# Shaping a nanobody against a DUF1806 family protein

The target was a DUF1806 family protein from Bacillaceae. Its binding site comprised part of a helix, a nearby strand and adjoining loops.

Target sequence: MKPIQIEKVQEILETFENKDLYFHLETTSGAYAAQDKDKLAVGAYIRNGSIKFTNVKMAGSGPFRVGFKLNEGWMYAEGLTDYQLDDGRLLMAGHDSSGRLAVAVQLSYTPFD

Starting nanobody: QVQLAETGGGLVQPGGARTLSCAASESIDNLKAMGWYRQAPGKPRELVAEISKFDIKRYGDSLKGRFTISRDNAANTVNLQMNNLAPEDTALYYCNAQLTINKMTFDYWGQGTQVTVSS

Predicted structure:
Amino acid sequence: MKPIQIEKVQEILETFENKDLYFHLETTSGAYAAQDKDKLAVGAYIRNGSIKFTNVKMAGSGPFRVGFKLNEGWMYAEGLTDYQLDDGRLLMAGHDSSGRLAVAVQLSYTPFD
Amino acid sequence: QVQLAETGGGLVQPGGARTLSCAASESIDNLKAMGWYRQAPGKPRELVAEISKFDIKRYGDSLKGRFTISRDNAANTVNLQMNNLAPEDTALYYCNAQLTINKMTFDYWGQGTQVTVSS
Repeated sequence: MKPIQIEKVQEILETFENKDLYFHLETTSGAYAAQDKDKLAVGAYIRNGSIKFTNVKMAGSGPFRVGFKLNEGWMYAEGLTDYQLDDGRLLMAGHDSSGRLAVAVQLSYTPFD
Repeated sequence: QVQLAETGGGLVQPGGARTLSCAASESIDNLKAMGWYRQAPGKPRELVAEISKFDIKRYGDSLKGRFTISRDNAANTVNLQMNNLAPEDTALYYCNAQLTINKMTFDYWGQGTQVTVSS
């Protein structure tokens, strides 16, 4: 994982525009919420979903947010700090204050295992 | 303006292999992507393979791993290795290049090179 360089990651994201893709979108608040009786441990996950976006915009100065323009709506992820491009797959991730994964977005031309 | 020149087409026997090459008039490092499309008689043009400036590759669904796209920075070409060719691969193969200027993406096309797989 590397720290997000907004201009570079934006350029990578733009190469995926208007393509049929598989994606992961994951969020979790679990670690600290599970330690507090009055808070629910929550997560939301899309794994190996399908996406095609016409526009993409990364914004912020750290942590970053990314928005994907879909045909009938938008997909957003916030709290992003790091990225990795490996085997043609883009991973963007962010961590909570304890260093645990809090948000992840992955894009791929091929299905995830 | 990007000019594209395809080479490597011709007649090949079933089961054979062939490499297509596309030379670009611009440095391939400056293009958003390059790729190959094909059109057989009576069929629409279809994606064969594409490679982005970040070496991210995608392939047409019907190719099942028989084809490999690559960059040759020394030759300033993008190459398509085609293996285990069959009569259904007979088509005119077009090189494509994409250049983004001011957030607008422009496509450039070669004249095409014929690949014919004898039945």

Residues are numbered sequentially along each chain, not by an antibody scheme. On the target, the helix supplied E11, I12, E14, T15 and F16, the strand L85, and the loops E17, K19, G88 and Y109.

All structures and outcomes here are computed predictions, untested by experiment. Each round mutated the template, meaning the best design so far, and only improvements were carried forward.

## CDR2 against the helix and loops

Round 1 made E50→D in the binder, shortening a glutamate that formed a salt bridge with target K19. With this mutation, predicted affinity fell. The variant could not be placed reliably on the target; perhaps aspartate kept the charge but lacked the reach.

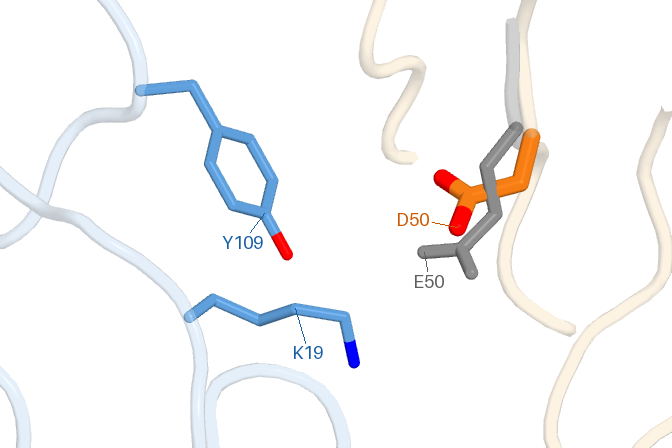
E50→D near target K19 and Y109, with the old side chain in gray, the new one in orange and target residues in blue. Each close-up shows one of several predicted models, with close polar atoms joined by dashes; only those that persist from model to model count as bonds in the text.

Round 2 tried I56→Q, replacing an isoleucine nestled against target F16, L85, G88 and Y109. Introducing it brought a decline in modelled binding. No dependable pose emerged, but a polar amide plausibly suited this largely hydrophobic patch poorly.

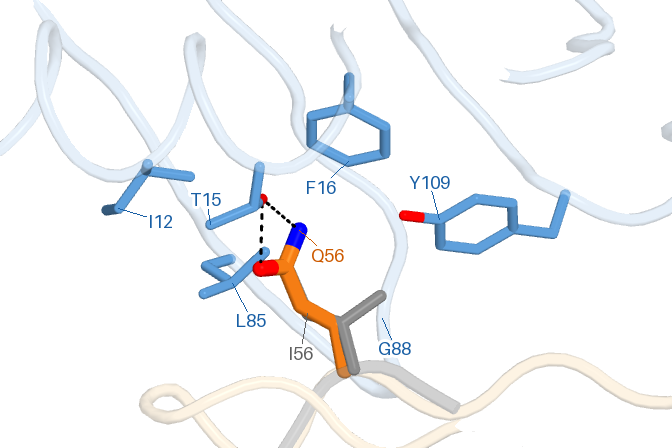
I56→Q beside target F16, L85, G88 and Y109.

Round 3 combined S52→G/F54→L. The serine had rested on target T15, and the phenylalanine on E11, I12 and T15. Carrying both mutations, the nanobody was predicted to bind more weakly than the template. Its placement was uncertain. Each change removed material facing the helix, so either could have been responsible.

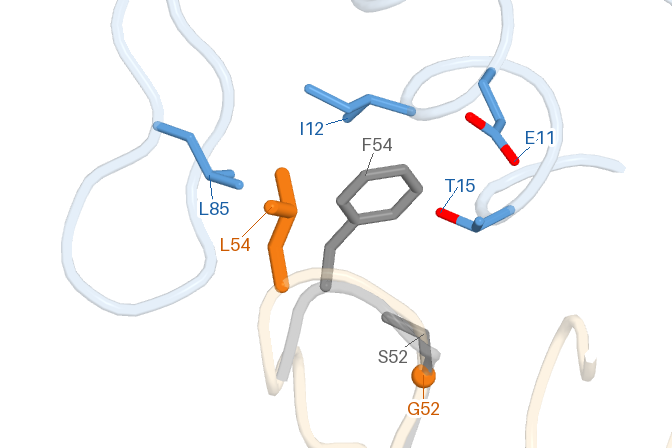
S52→G/F54→L, laid onto the template's pose, near target E11, I12 and T15.

Round 4 paired F54→R/I56→V, altering the ring against the target helix and the isoleucine against the hydrophobic patch. With this pair, computed affinity dropped. The new contacts were unresolved. Lost nonpolar packing was a reasonable explanation, although the two effects could not be separated.

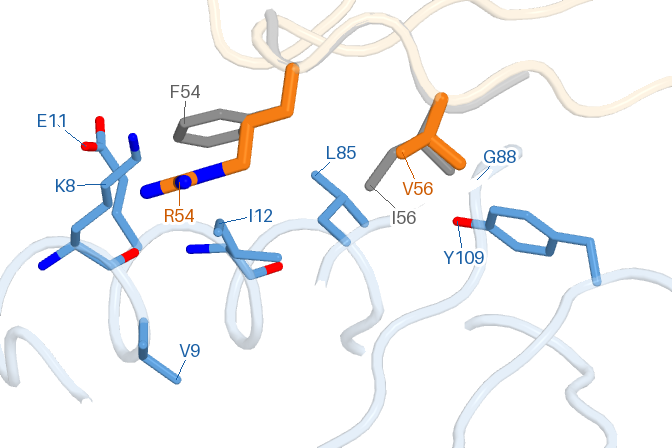
F54→R/I56→V, laid onto the template's pose, near target E11, I12, L85 and Y109.

Round 5 made I56→H, again at the residue touching target F16, L85, G88 and Y109. The result was a decline in predicted binding. The model settled on no clear arrangement; a flat, polar imidazole probably substituted badly for a branched hydrocarbon.

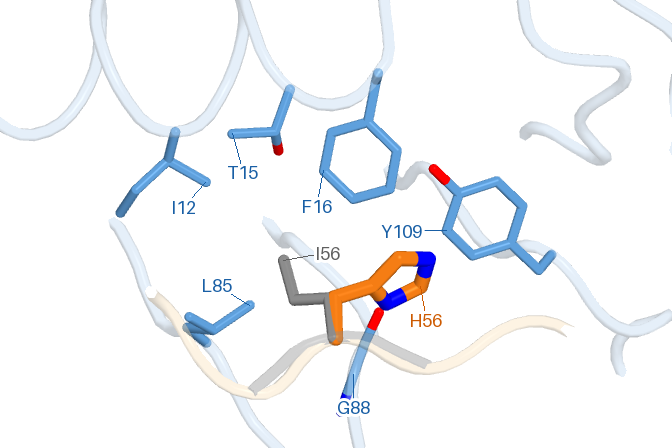
I56→H, laid onto the template's pose, beside target F16, L85, G88 and Y109.

## CDR3 and the helix-facing residues

Round 6 introduced Q98→E at a CDR3 glutamine with no steady hold on the target. Carrying it, the nanobody was expected to bind more strongly, and it became the template. E98 only grazed target K19, but a negative charge near that lysine probably added electrostatic attraction.

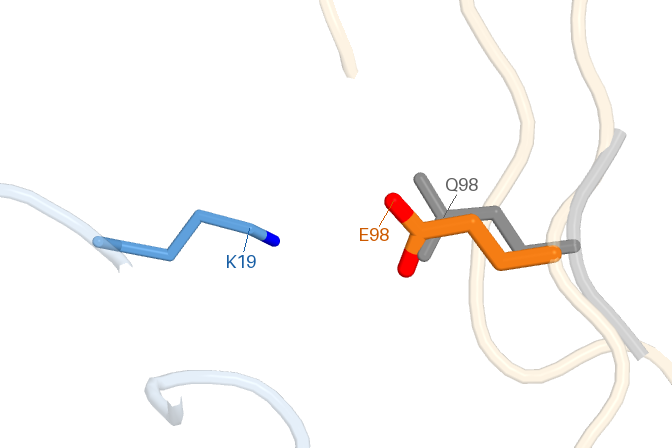
Q98→E near target K19.

Round 7 tested S52→A/F54→A, trimming the serine on target T15 and the ring on E11, I12 and T15. With both alanines, predicted affinity fell steeply. No trustworthy pose was found. Losing the large ring seemed the likelier cause, though this round did not isolate it.

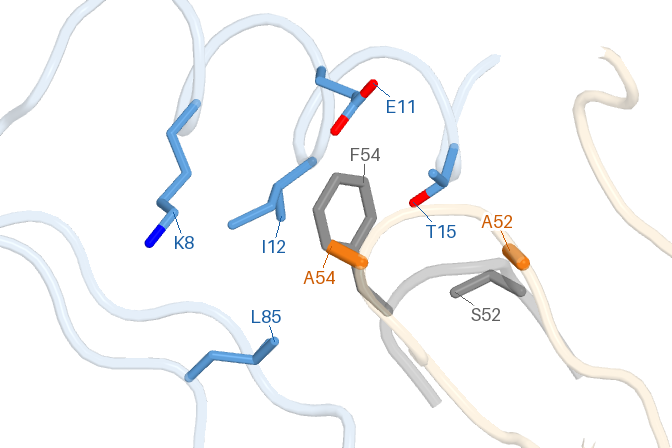
S52→A/F54→A near target E11, I12 and T15.

Round 8 made F54→R alone, exchanging the ring that lay across target E11, I12 and T15. This produced a large decline in modelled binding, and the geometry was left undetermined. Arginine could in principle pair with E11, but apparently that could not replace the phenyl ring's fit against the helix.

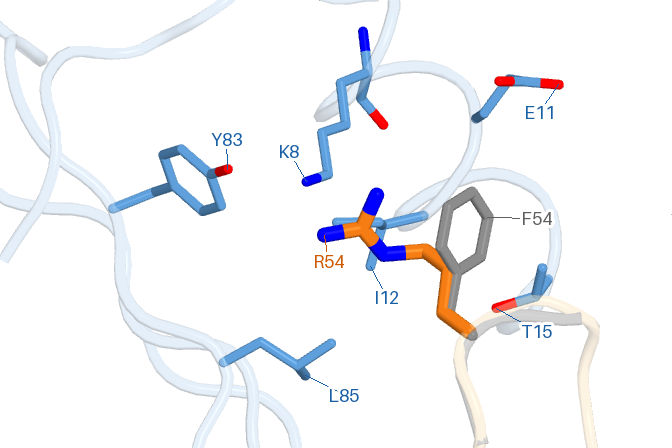
F54→R, laid onto the template's pose, near target K8, E11, I12 and T15.

Round 9 tried F106→Y, adding a hydroxyl to a CDR3 residue that made no consistent target contact. The variant was predicted to be a much stronger binder and became the template. Y106 made no consistent contact either, so the contacts did not explain the gain.

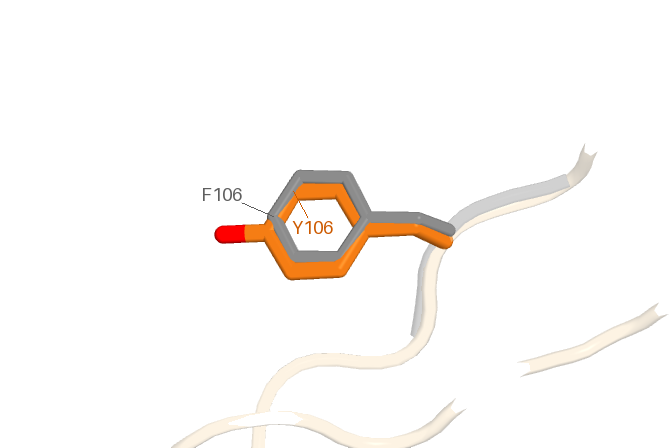
F106→Y, with no target residue close enough to be drawn.

## CDR1 and CDR2 around target T15 and K19

Round 10 made K32→A in CDR1, where the lysine hydrogen-bonded to the backbone of target E14 and leaned on T15. With alanine there, computed affinity dropped sharply. The complex could not be modelled with confidence, but a methyl side chain cannot donate that hydrogen bond, which likely contributed.

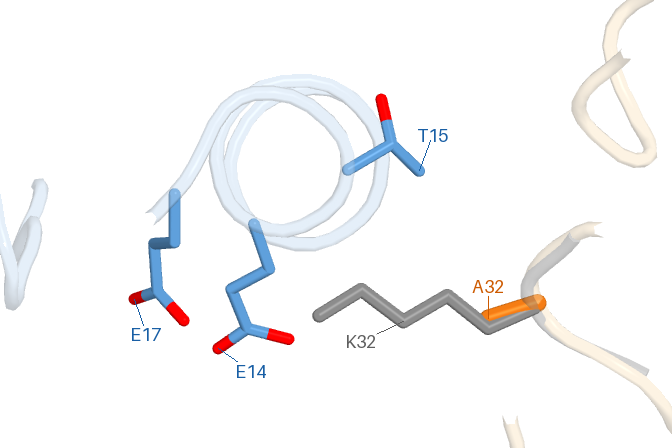
K32→A, laid onto the template's pose, near target E14, T15 and E17.

Round 11 introduced S52→K at the small residue touching target T15. What followed was a large loss of predicted binding. No reliable contacts could be assigned. A long, positive side chain may have crowded T15 or been repelled by target K19.

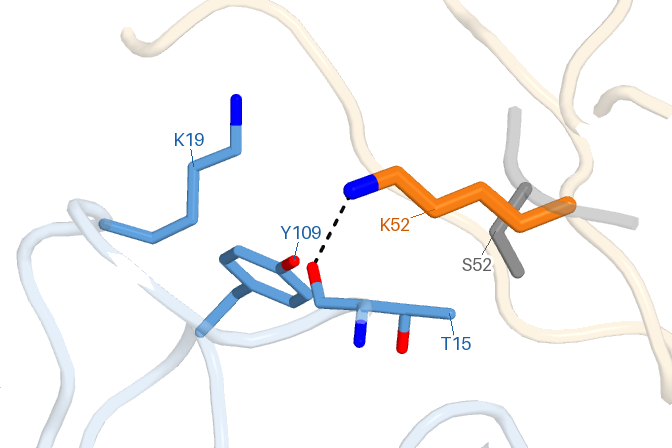
S52→K near target T15, K19 and Y109.

Round 12 tested R58→H. The arginine lay against target K19 and Y109, despite sharing the lysine's positive charge. Carrying histidine, the nanobody was expected to bind far more weakly than the template. The pose shifted, and H58 retained contact with Y109 alone. Arginine's long packing surface apparently outweighed any repulsion.

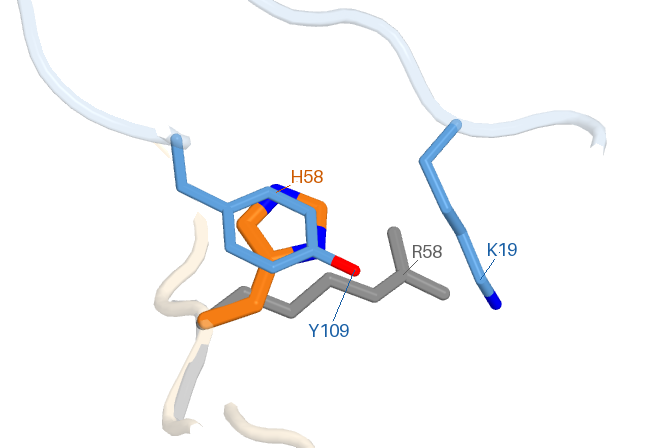
R58→H beside target K19 and Y109.

## Outer CDR3 and the hydrophobic residues of CDR2

Round 13 combined L99→K/M104→E, placing charges at two hydrophobic CDR3 positions that lacked stable target contacts. With this pair, predicted affinity rose, and both mutations entered the template. Neither new residue engaged the target steadily. An indirect effect on the loop was possible, but the contacts offered no explanation, and neither mutation could be credited alone.

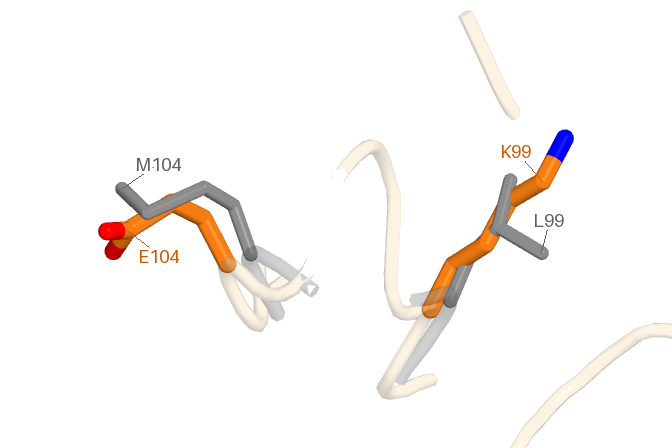
L99→K/M104→E, with no target residue close enough to be drawn.

Round 14 made F54→P at the ring covering target E11, I12 and T15. Introducing proline caused a large decline in computed binding. P54 touched target I12 and L85 but no longer E11 or T15. It probably covered too little of the helix, and may also have strained the binder's loop.

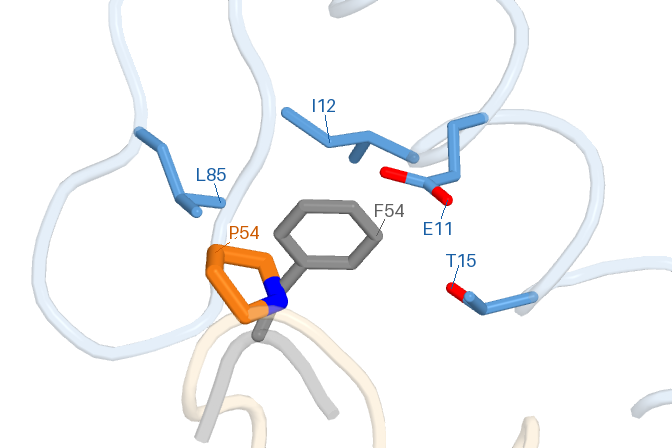
F54→P near target E11, I12, T15 and L85.

Round 15 tried F54→Y, adding a hydroxyl to the same ring on target E11, I12 and T15. Bearing tyrosine, the nanobody was predicted to be a weaker binder than the template. Y54 kept those contacts, reached target K8 and hydrogen-bonded to E11, but binder K53 lost its salt bridge with E11. The new bond seemingly displaced a more valuable interaction.

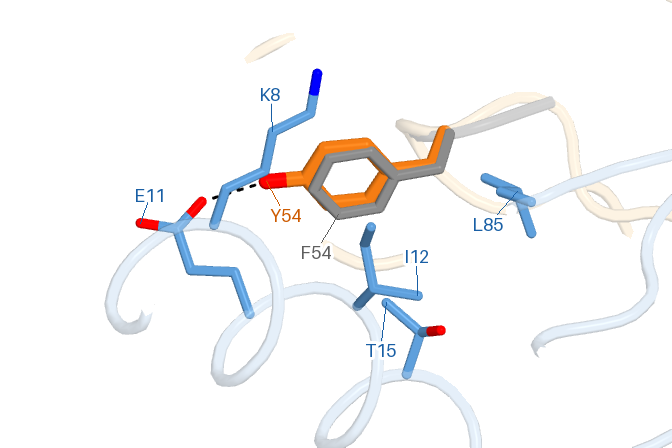
F54→Y near target K8, E11, I12 and T15.

Round 16 introduced I56→N at the isoleucine seated against target F16, L85, G88 and Y109. With asparagine, modelled affinity fell greatly. N56 touched L85 and G88 and hydrogen-bonded to the G88 backbone, while binder F54 gained contact with target K8. These additions apparently did not repay the lost packing against F16 and Y109.

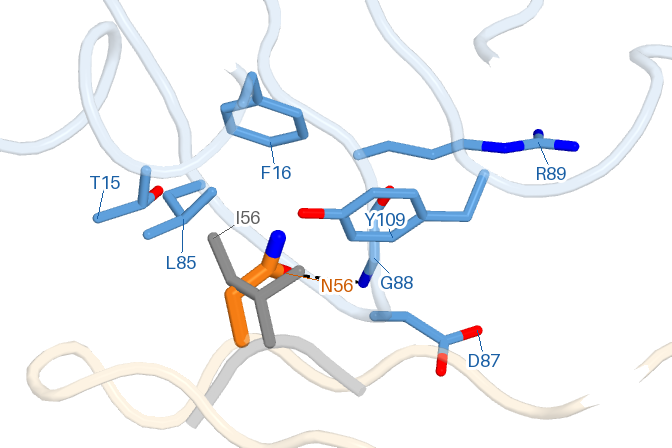
I56→N beside target F16, L85, G88 and Y109.

## The whole interface

The best design carried Q98→E/L99→K/M104→E/F106→Y and was predicted to bind far better than the starting nanobody.

Final sequence: QVQLAETGGGLVQPGGARTLSCAASESIDNLKAMGWYRQAPGKPRELVAEISKFDIKRYGDSLKGRFTISRDNAANTVNLQMNNLAPEDTALYYCNAEKTINKETYDYWGQGTQVTVSS

Its confidently modelled interface preserved the starting contacts and added salt bridges from binder E98 to target K19 and from binder K32 to target E17.

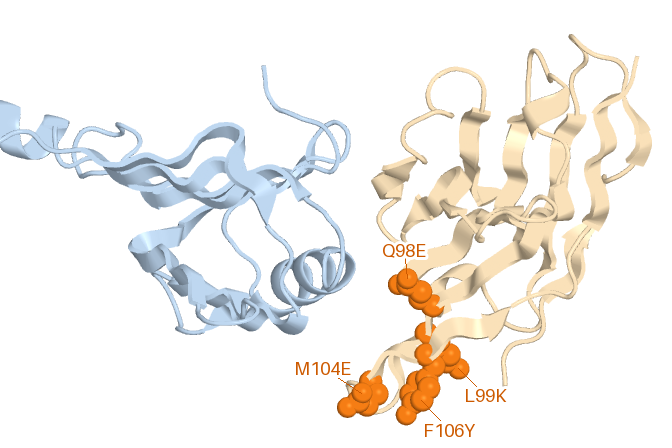
The final complex, with the target in pale blue, the binder in pale orange and side chains that differ from the start as orange spheres.

For this target, the predictions favored a nonpolar center on the binder: phenylalanine at 54 against the helix, and isoleucine at 56 against target F16, L85, G88 and Y109. Around it, they favored lysine at 32 for target E14 and E17, a small serine at 52 against T15, and arginine at 58 along K19 and Y109. Glutamates at binder positions 50 and 98 complemented target K19, and the salt bridge from binder K53 to target E11 appeared worth preserving.

The predictions disfavored polar residues at binder position 56, a lysine at 52, shorter side chains at 32, 50 or 58, and every replacement tried at 54. Trading established packing or a salt bridge for a new hydrogen bond did not pay. All predicted gains came from CDR3, at or beyond the edge of the interface, with the contacting residues of CDR1 and CDR2 left intact.